# Designing a minibinder against FliW

The target was the flagellar assembly factor FliW from an unclassified Oribacterium.

Target sequence: MELQTKDYGSIEYEEEDLFFFPDGLFGFPEIKHFLPLCLNEQEDSTMLLLHGVENPSIAFVVLDPFSIEPNYAPRLTPEELGYLGAGSEAELSYYVTCALKNDYLDNTVNLKCPLVMNPANRRCMQVIMEDSPYDYRKSLREFASIGEE

Starting binder: PPKFKIVRIEEDPKPIRPGVKRYTVEFEDENGNEVTATVTVFGPQEESETYLVLASVKKNGRLLPFGFDMEADDPYEAALAAAEEILRVLNQ

All structures and binding effects described here come from computation, not experiment.

## Round 1: Q45P + K58R

Q45P + K58R scored above the starting design and became the incumbent. In a binder loop, Gln45 had only grazed the target's Asp7, whereas proline packed against it. On strand 4, Arg58 kept lysine's salt bridge to the target's Asp44 and added a hydrogen bond to Thr46, as its branched guanidinium group allows. Either mutation could explain the gain.

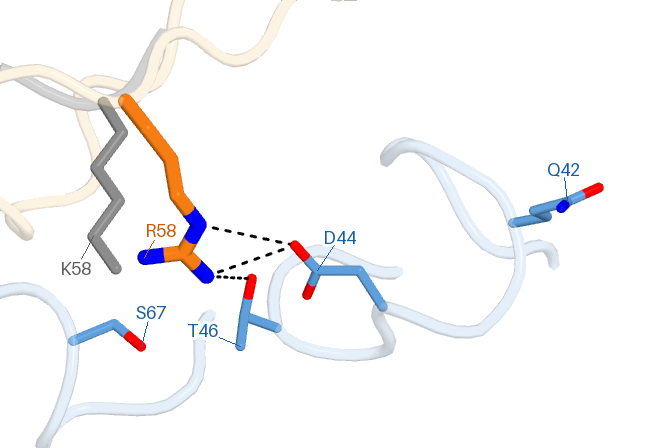
K58R near target Gln42, Asp44, Thr46 and Ser67, with the old side chain gray, the new one orange and target residues blue. Throughout, dashed lines are the polar contacts of just the one model drawn; the text goes by what most predictions agree on, which may be fewer bonds.

## Round 2: L63M + L90K + Q92N

L63M + L90K + Q92N was predicted to be strongly deleterious, and the complex could not be modelled reliably. On strand 5, the binder's Leu63 had rested against the target's Thr46 and Ser67, with a backbone hydrogen bond to the latter. Flexible methionine may have supported that arrangement poorly. Binder Leu90 and Gln92 had only brushed target Ile146, but their replacements could have affected the fold.

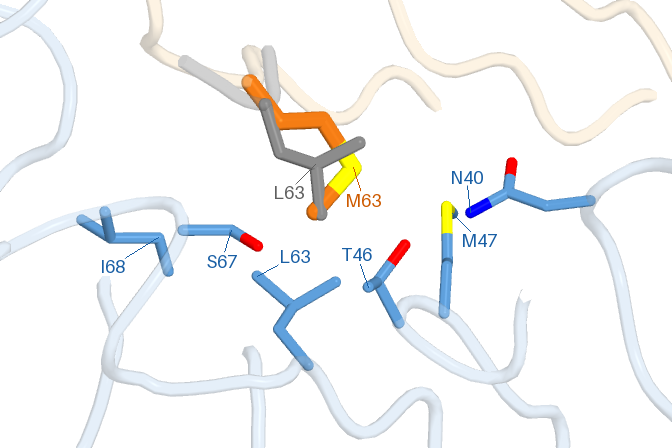
Binder L63M with target Thr46, Met47 and Ser67.

## Round 3: R22N + N91M

R22N + N91M scored far below the incumbent. Arg22, on the binder's strand 2, had hydrogen-bonded to the backbone of target Cys38; the shorter asparagine merely skimmed target Glu41. Binder position 91, in the helix, made no lasting contact before or after. The lost reach at position 22 is the likelier cause, though neither mutation was tested alone.

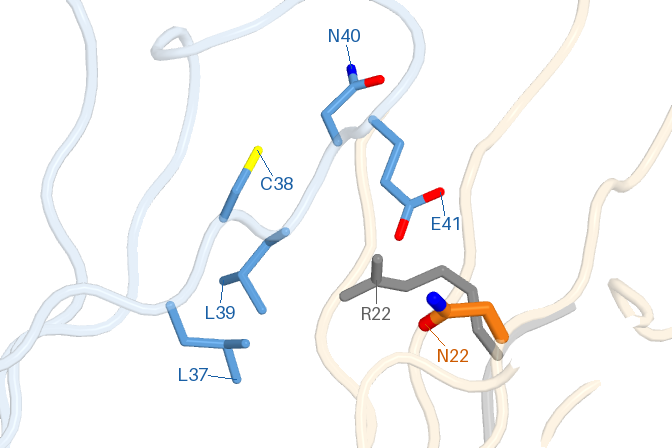
R22N beside target residues Leu37 through Glu41.

## Round 4: R17L + R22V + V89M

The prediction for R17L + R22V + V89M was deleterious. In a binder loop, Leu17 kept arginine's contact with target Ile11 and added Tyr8. In the helix, Met89 kept valine's contact with target Tyr104 and added Ala144. Val22, however, has no side-chain donor and lost the bond to target Cys38, which may have outweighed the extra packing.

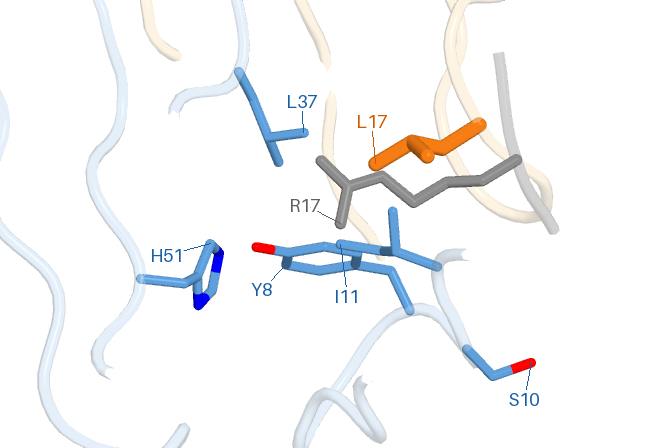
R17L with target Tyr8, Ile11 and Leu37.

## Round 5: K59L + L63H + P65L

K59L + L63H + P65L fell far below the incumbent and gave no dependable binding geometry. The binder's Pro65, on strand 5, had nestled among the target's Met47, Leu63, Leu100 and Leu140, its backbone bonded to Asn107. Leucine is hydrophobic too, but lacks the ring that fixes the backbone. Histidine also replaced the packed leucine at binder position 63, while binder Lys59 had been peripheral.

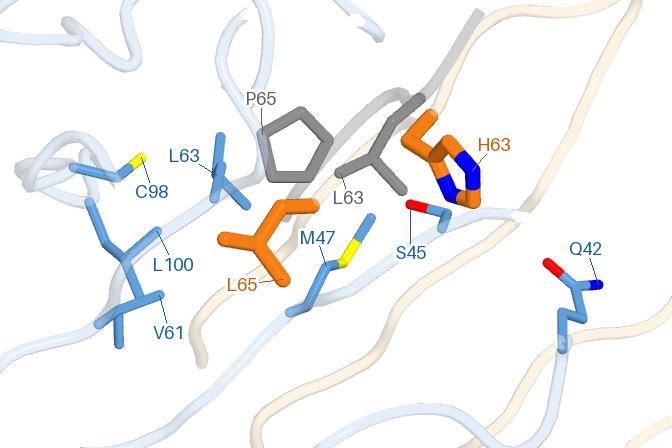
Binder P65L and L63H with target Met47, Val61, Leu63 and Leu100.

## Round 6: L54R + R62H

L54R + R62H was predicted to be highly deleterious, leaving the binder's placement uncertain. Leu54, on the binder's strand 4, had lain against target Leu39 and Val61, a nonpolar surface where a charge is probably costly. On strand 5, Arg62 had packed against target Pro70, which the shorter histidine might not reach.

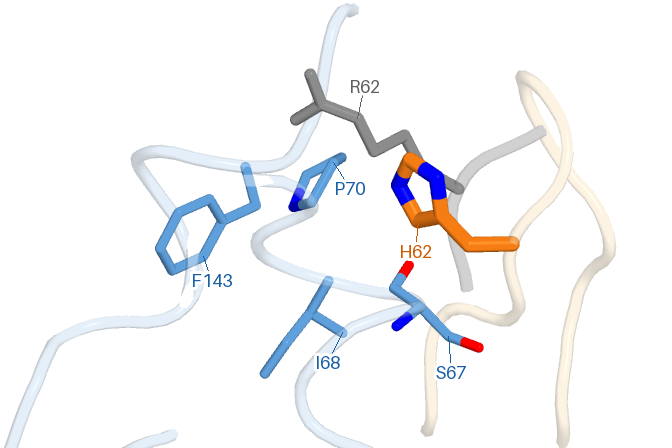
R62H, overlaid on the incumbent's pose, with target Ser67, Ile68, Pro70 and Phe143.

## Round 7: L54W + R62M + F68Q

L54W + R62M + F68Q also scored far below the incumbent. Binder Trp54 extended leucine's contacts to target Met47 and Leu100 and made a backbone hydrogen bond to Asn40, but the binder shifted. Its Met62 lost target Pro70, its Gln68 lost phenylalanine's packing on target Asn102, and its Phe42 left target Leu49. A larger side chain can gain contacts locally while the wider fit suffers, which may have happened here.

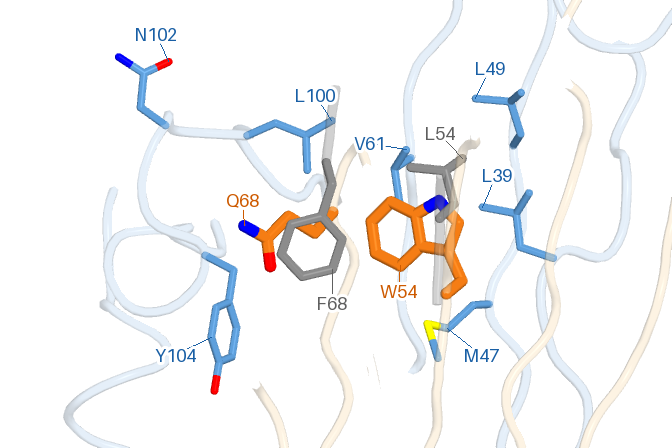
L54W and F68Q with target Leu39, Met47, Leu100 and Asn102.

## Round 8: L52K + L64E

L52K + L64E was predicted to be neutral, so the incumbent stayed. On strand 4, binder Lys52 packed against target Asp7 and Tyr8, where leucine had hardly touched Tyr8. On strand 5, Glu64 gave up leucine's contact with target Ala144, while binder Gln92 gained a hydrogen bond to target Tyr104. Both positions may tolerate charge, or gains and losses may have cancelled.

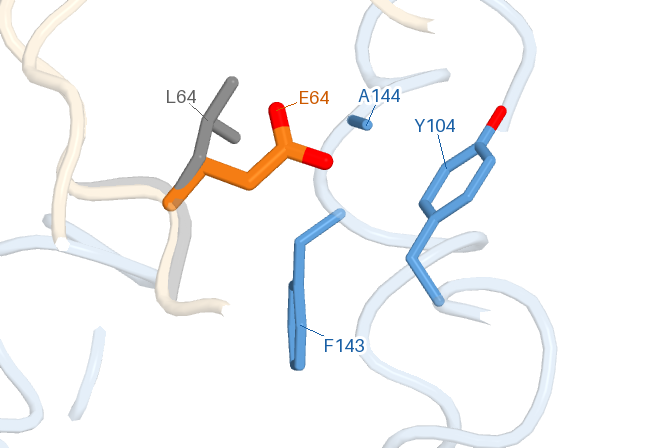
L64E near target Tyr104, Phe143 and Ala144.

## Round 9: R22W + N60H

R22W + N60H scored below the incumbent. In a binder loop, His60 gained a hydrogen bond to the backbone of target Ile146 and packed against Gly147, where asparagine had made little contact. Binder Trp22 only brushed target Leu37 and Cys38, losing arginine's hydrogen bond. Like asparagine and valine before it, tryptophan apparently could not replace that long, flexible donor.

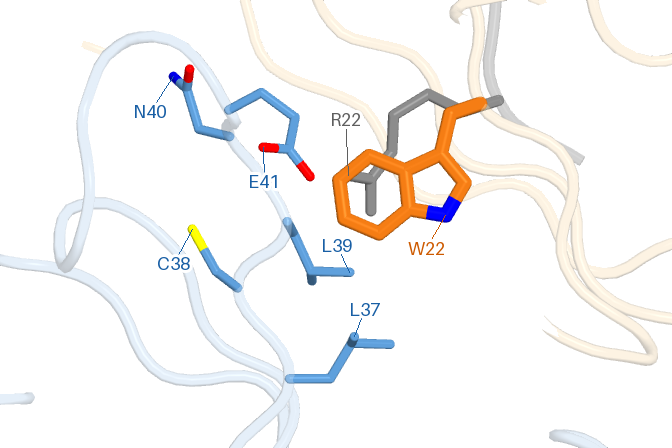
R22W beside target Leu37, Cys38 and Glu41.

## Round 10: F42W + A55M + D69Y

A strongly deleterious effect was predicted for F42W + A55M + D69Y, with no trustworthy model of the complex. Phe42, on the binder's strand 3, had fitted among target Tyr8, Leu37, Leu39 and Leu49, perhaps too snugly for tryptophan. Binder Ala55 had grazed target Met47, and binder Asp69 had made a backbone hydrogen bond to target Asn102. All three mutations added bulk, so crowding is plausible.

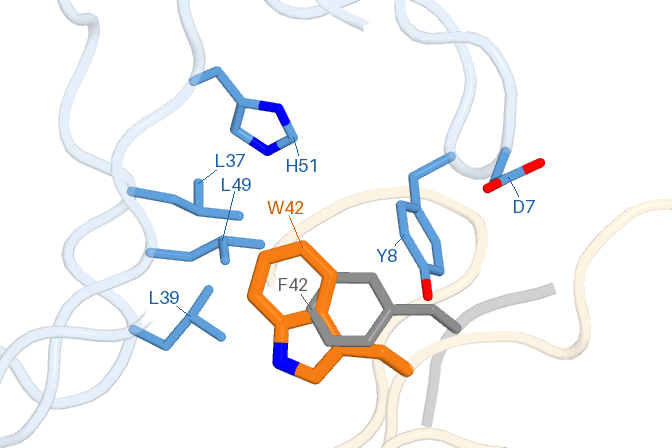
F42W among target Tyr8, Leu37, Leu39 and Leu49.

## Round 11: S56R + F68Y

S56R + F68Y scored far below the incumbent, and no convincing pose emerged. The binder's small Ser56, on strand 4, had hydrogen-bonded to target Asn40, and arginine may have been too large for that space. F68Y added only a hydroxyl to the ring that had rested on target Asn102, but it cannot be ruled out.

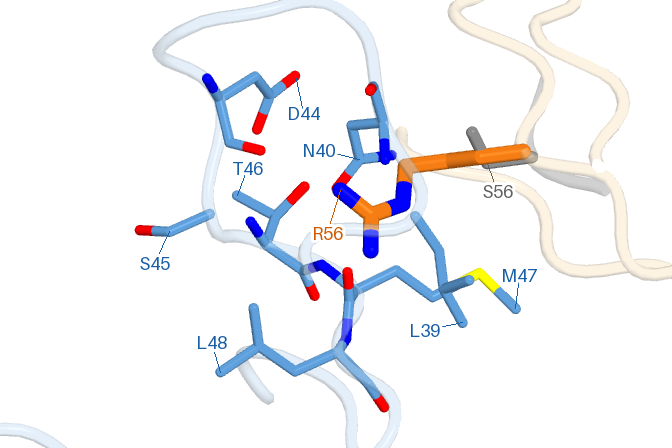
S56R, overlaid on the incumbent's pose, with target Asn40, Asp44 and Met47.

## Round 12: P1G + Y23F + T38S

P1G + Y23F + T38S was predicted to be beneficial and became the new incumbent. On strand 3, binder Ser38 kept threonine's packing on target Asn40 and added a hydrogen bond, perhaps because losing the methyl freed the hydroxyl to turn. Binder Arg58 exchanged its bond to target Thr46 for one to Ser67 and a salt bridge to Glu43. Binder positions 1 and 23 stayed away from the target, though they could have contributed through the fold.

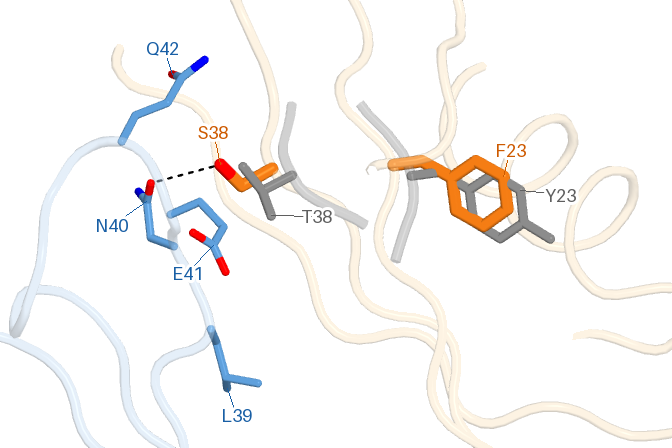
T38S and Y23F with target residues Leu39 through Gln42.

## Round 13: P18V + R62F + F66E

P18V + R62F + F66E dropped far below the new incumbent, with the binding mode unresolved. Binder Arg62 had packed against target Pro70 and Ile146 and bonded to the backbone of Ile68, a bond phenylalanine's ring cannot make. F66E put a charge where an aromatic ring had met target Tyr104. Both losses seem more consequential than that of binder Pro18, which had only skimmed target Tyr8.

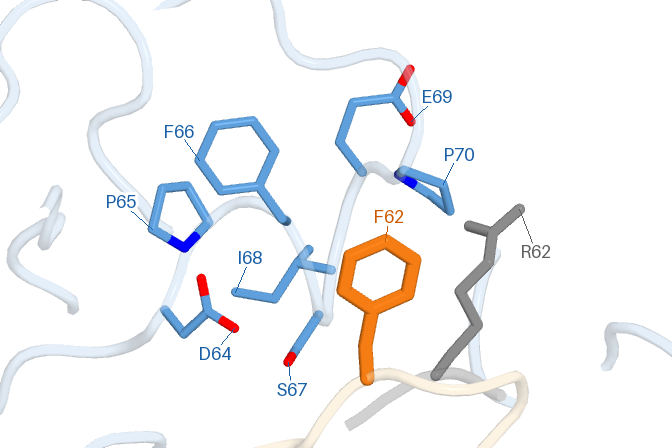
R62F, overlaid on the incumbent's pose, with target Ser67, Ile68 and Pro70.

## Round 14: G67E + L90H

G67E + L90H was predicted to be severely deleterious and could not be placed reliably on the target. Binder Gly67, on strand 5, had lightly touched target Leu100, Lys101 and Asn102, and binder Leu90 had grazed target Glu148. Such faint contacts do not explain the result. Glycine may have left no room for a side chain, or Leu90 may have supported the fold.

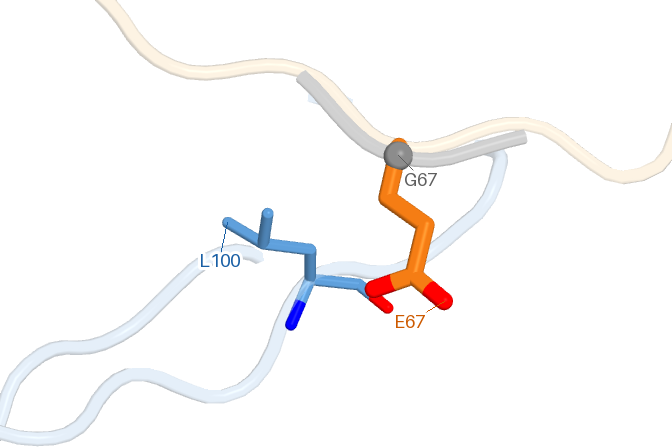
G67E, overlaid on the incumbent's pose, with target Leu100.

## Round 15: G43D + L54Y

G43D + L54Y scored below the incumbent. Binder Tyr54 added target Met47 and Leu100 to leucine's contacts, but binder Ser38 lost its bond to target Asn40 and binder Pro45 left target Asp7. As with tryptophan, the larger ring may have disturbed the surrounding fit. In a binder loop, Asp43 replaced a glycine that had grazed target Tyr8, bringing a like charge near target Asp7.

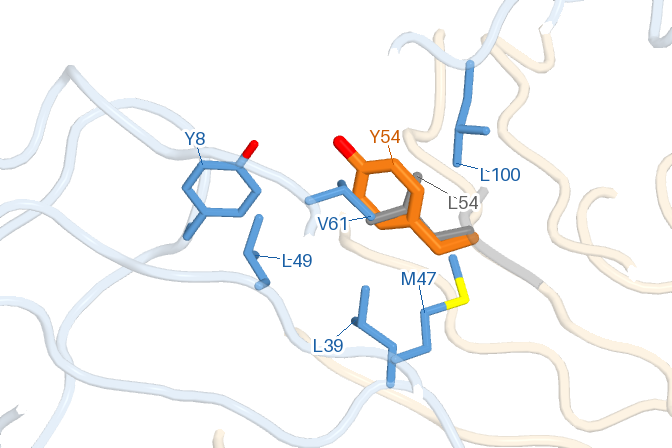
L54Y with target Leu39, Met47, Val61 and Leu100.

## The final design

The round 12 design was the best overall. Carrying P1G + Y23F + T38S + Q45P + K58R, it scored far above the start and had a confidently predicted interface.

Final binder: GPKFKIVRIEEDPKPIRPGVKRFTVEFEDENGNEVTASVTVFGPPEESETYLVLASVRKNGRLLPFGFDMEADDPYEAALAAAEEILRVLNQ

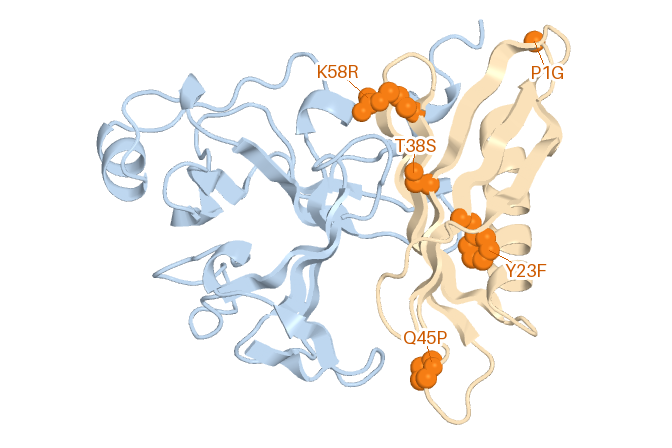
The final complex, with the target pale blue, the binder pale orange and side chains that differ from the start as orange spheres.

## What FliW wants from a binder

The predictions favor closely fitted hydrophobic side chains on the target's nonpolar surface: binder Phe42 against target Tyr8, Leu37, Leu39 and Leu49, binder Leu54 against target Leu39 and Val61, and binder Pro65 among target Met47, Leu63, Leu100 and Leu140. Along strand 5, they favor keeping Leu63 against target Ser67, and the aromatic Phe66 and Phe68 against target Tyr104 and Asn102, respectively.

Around this core, the preferred residues were long hydrogen-bond donors and small polar side chains. Binder Arg22 and Arg62 reached the target backbone at Cys38 and Ile68, binder Arg58 met the target's acidic loop at Glu43, and binder Ser38 and Ser56 bonded to target Asn40. Binder Pro45 packed on target Asp7.

The predictions argue against replacing Arg22 or Arg62, enlarging binder positions 42, 54, 56 or 67, and putting charge on the hydrophobic patch. Because every mutation came with others, these preferences remain inferences, and added contacts alone did not ensure better predicted binding.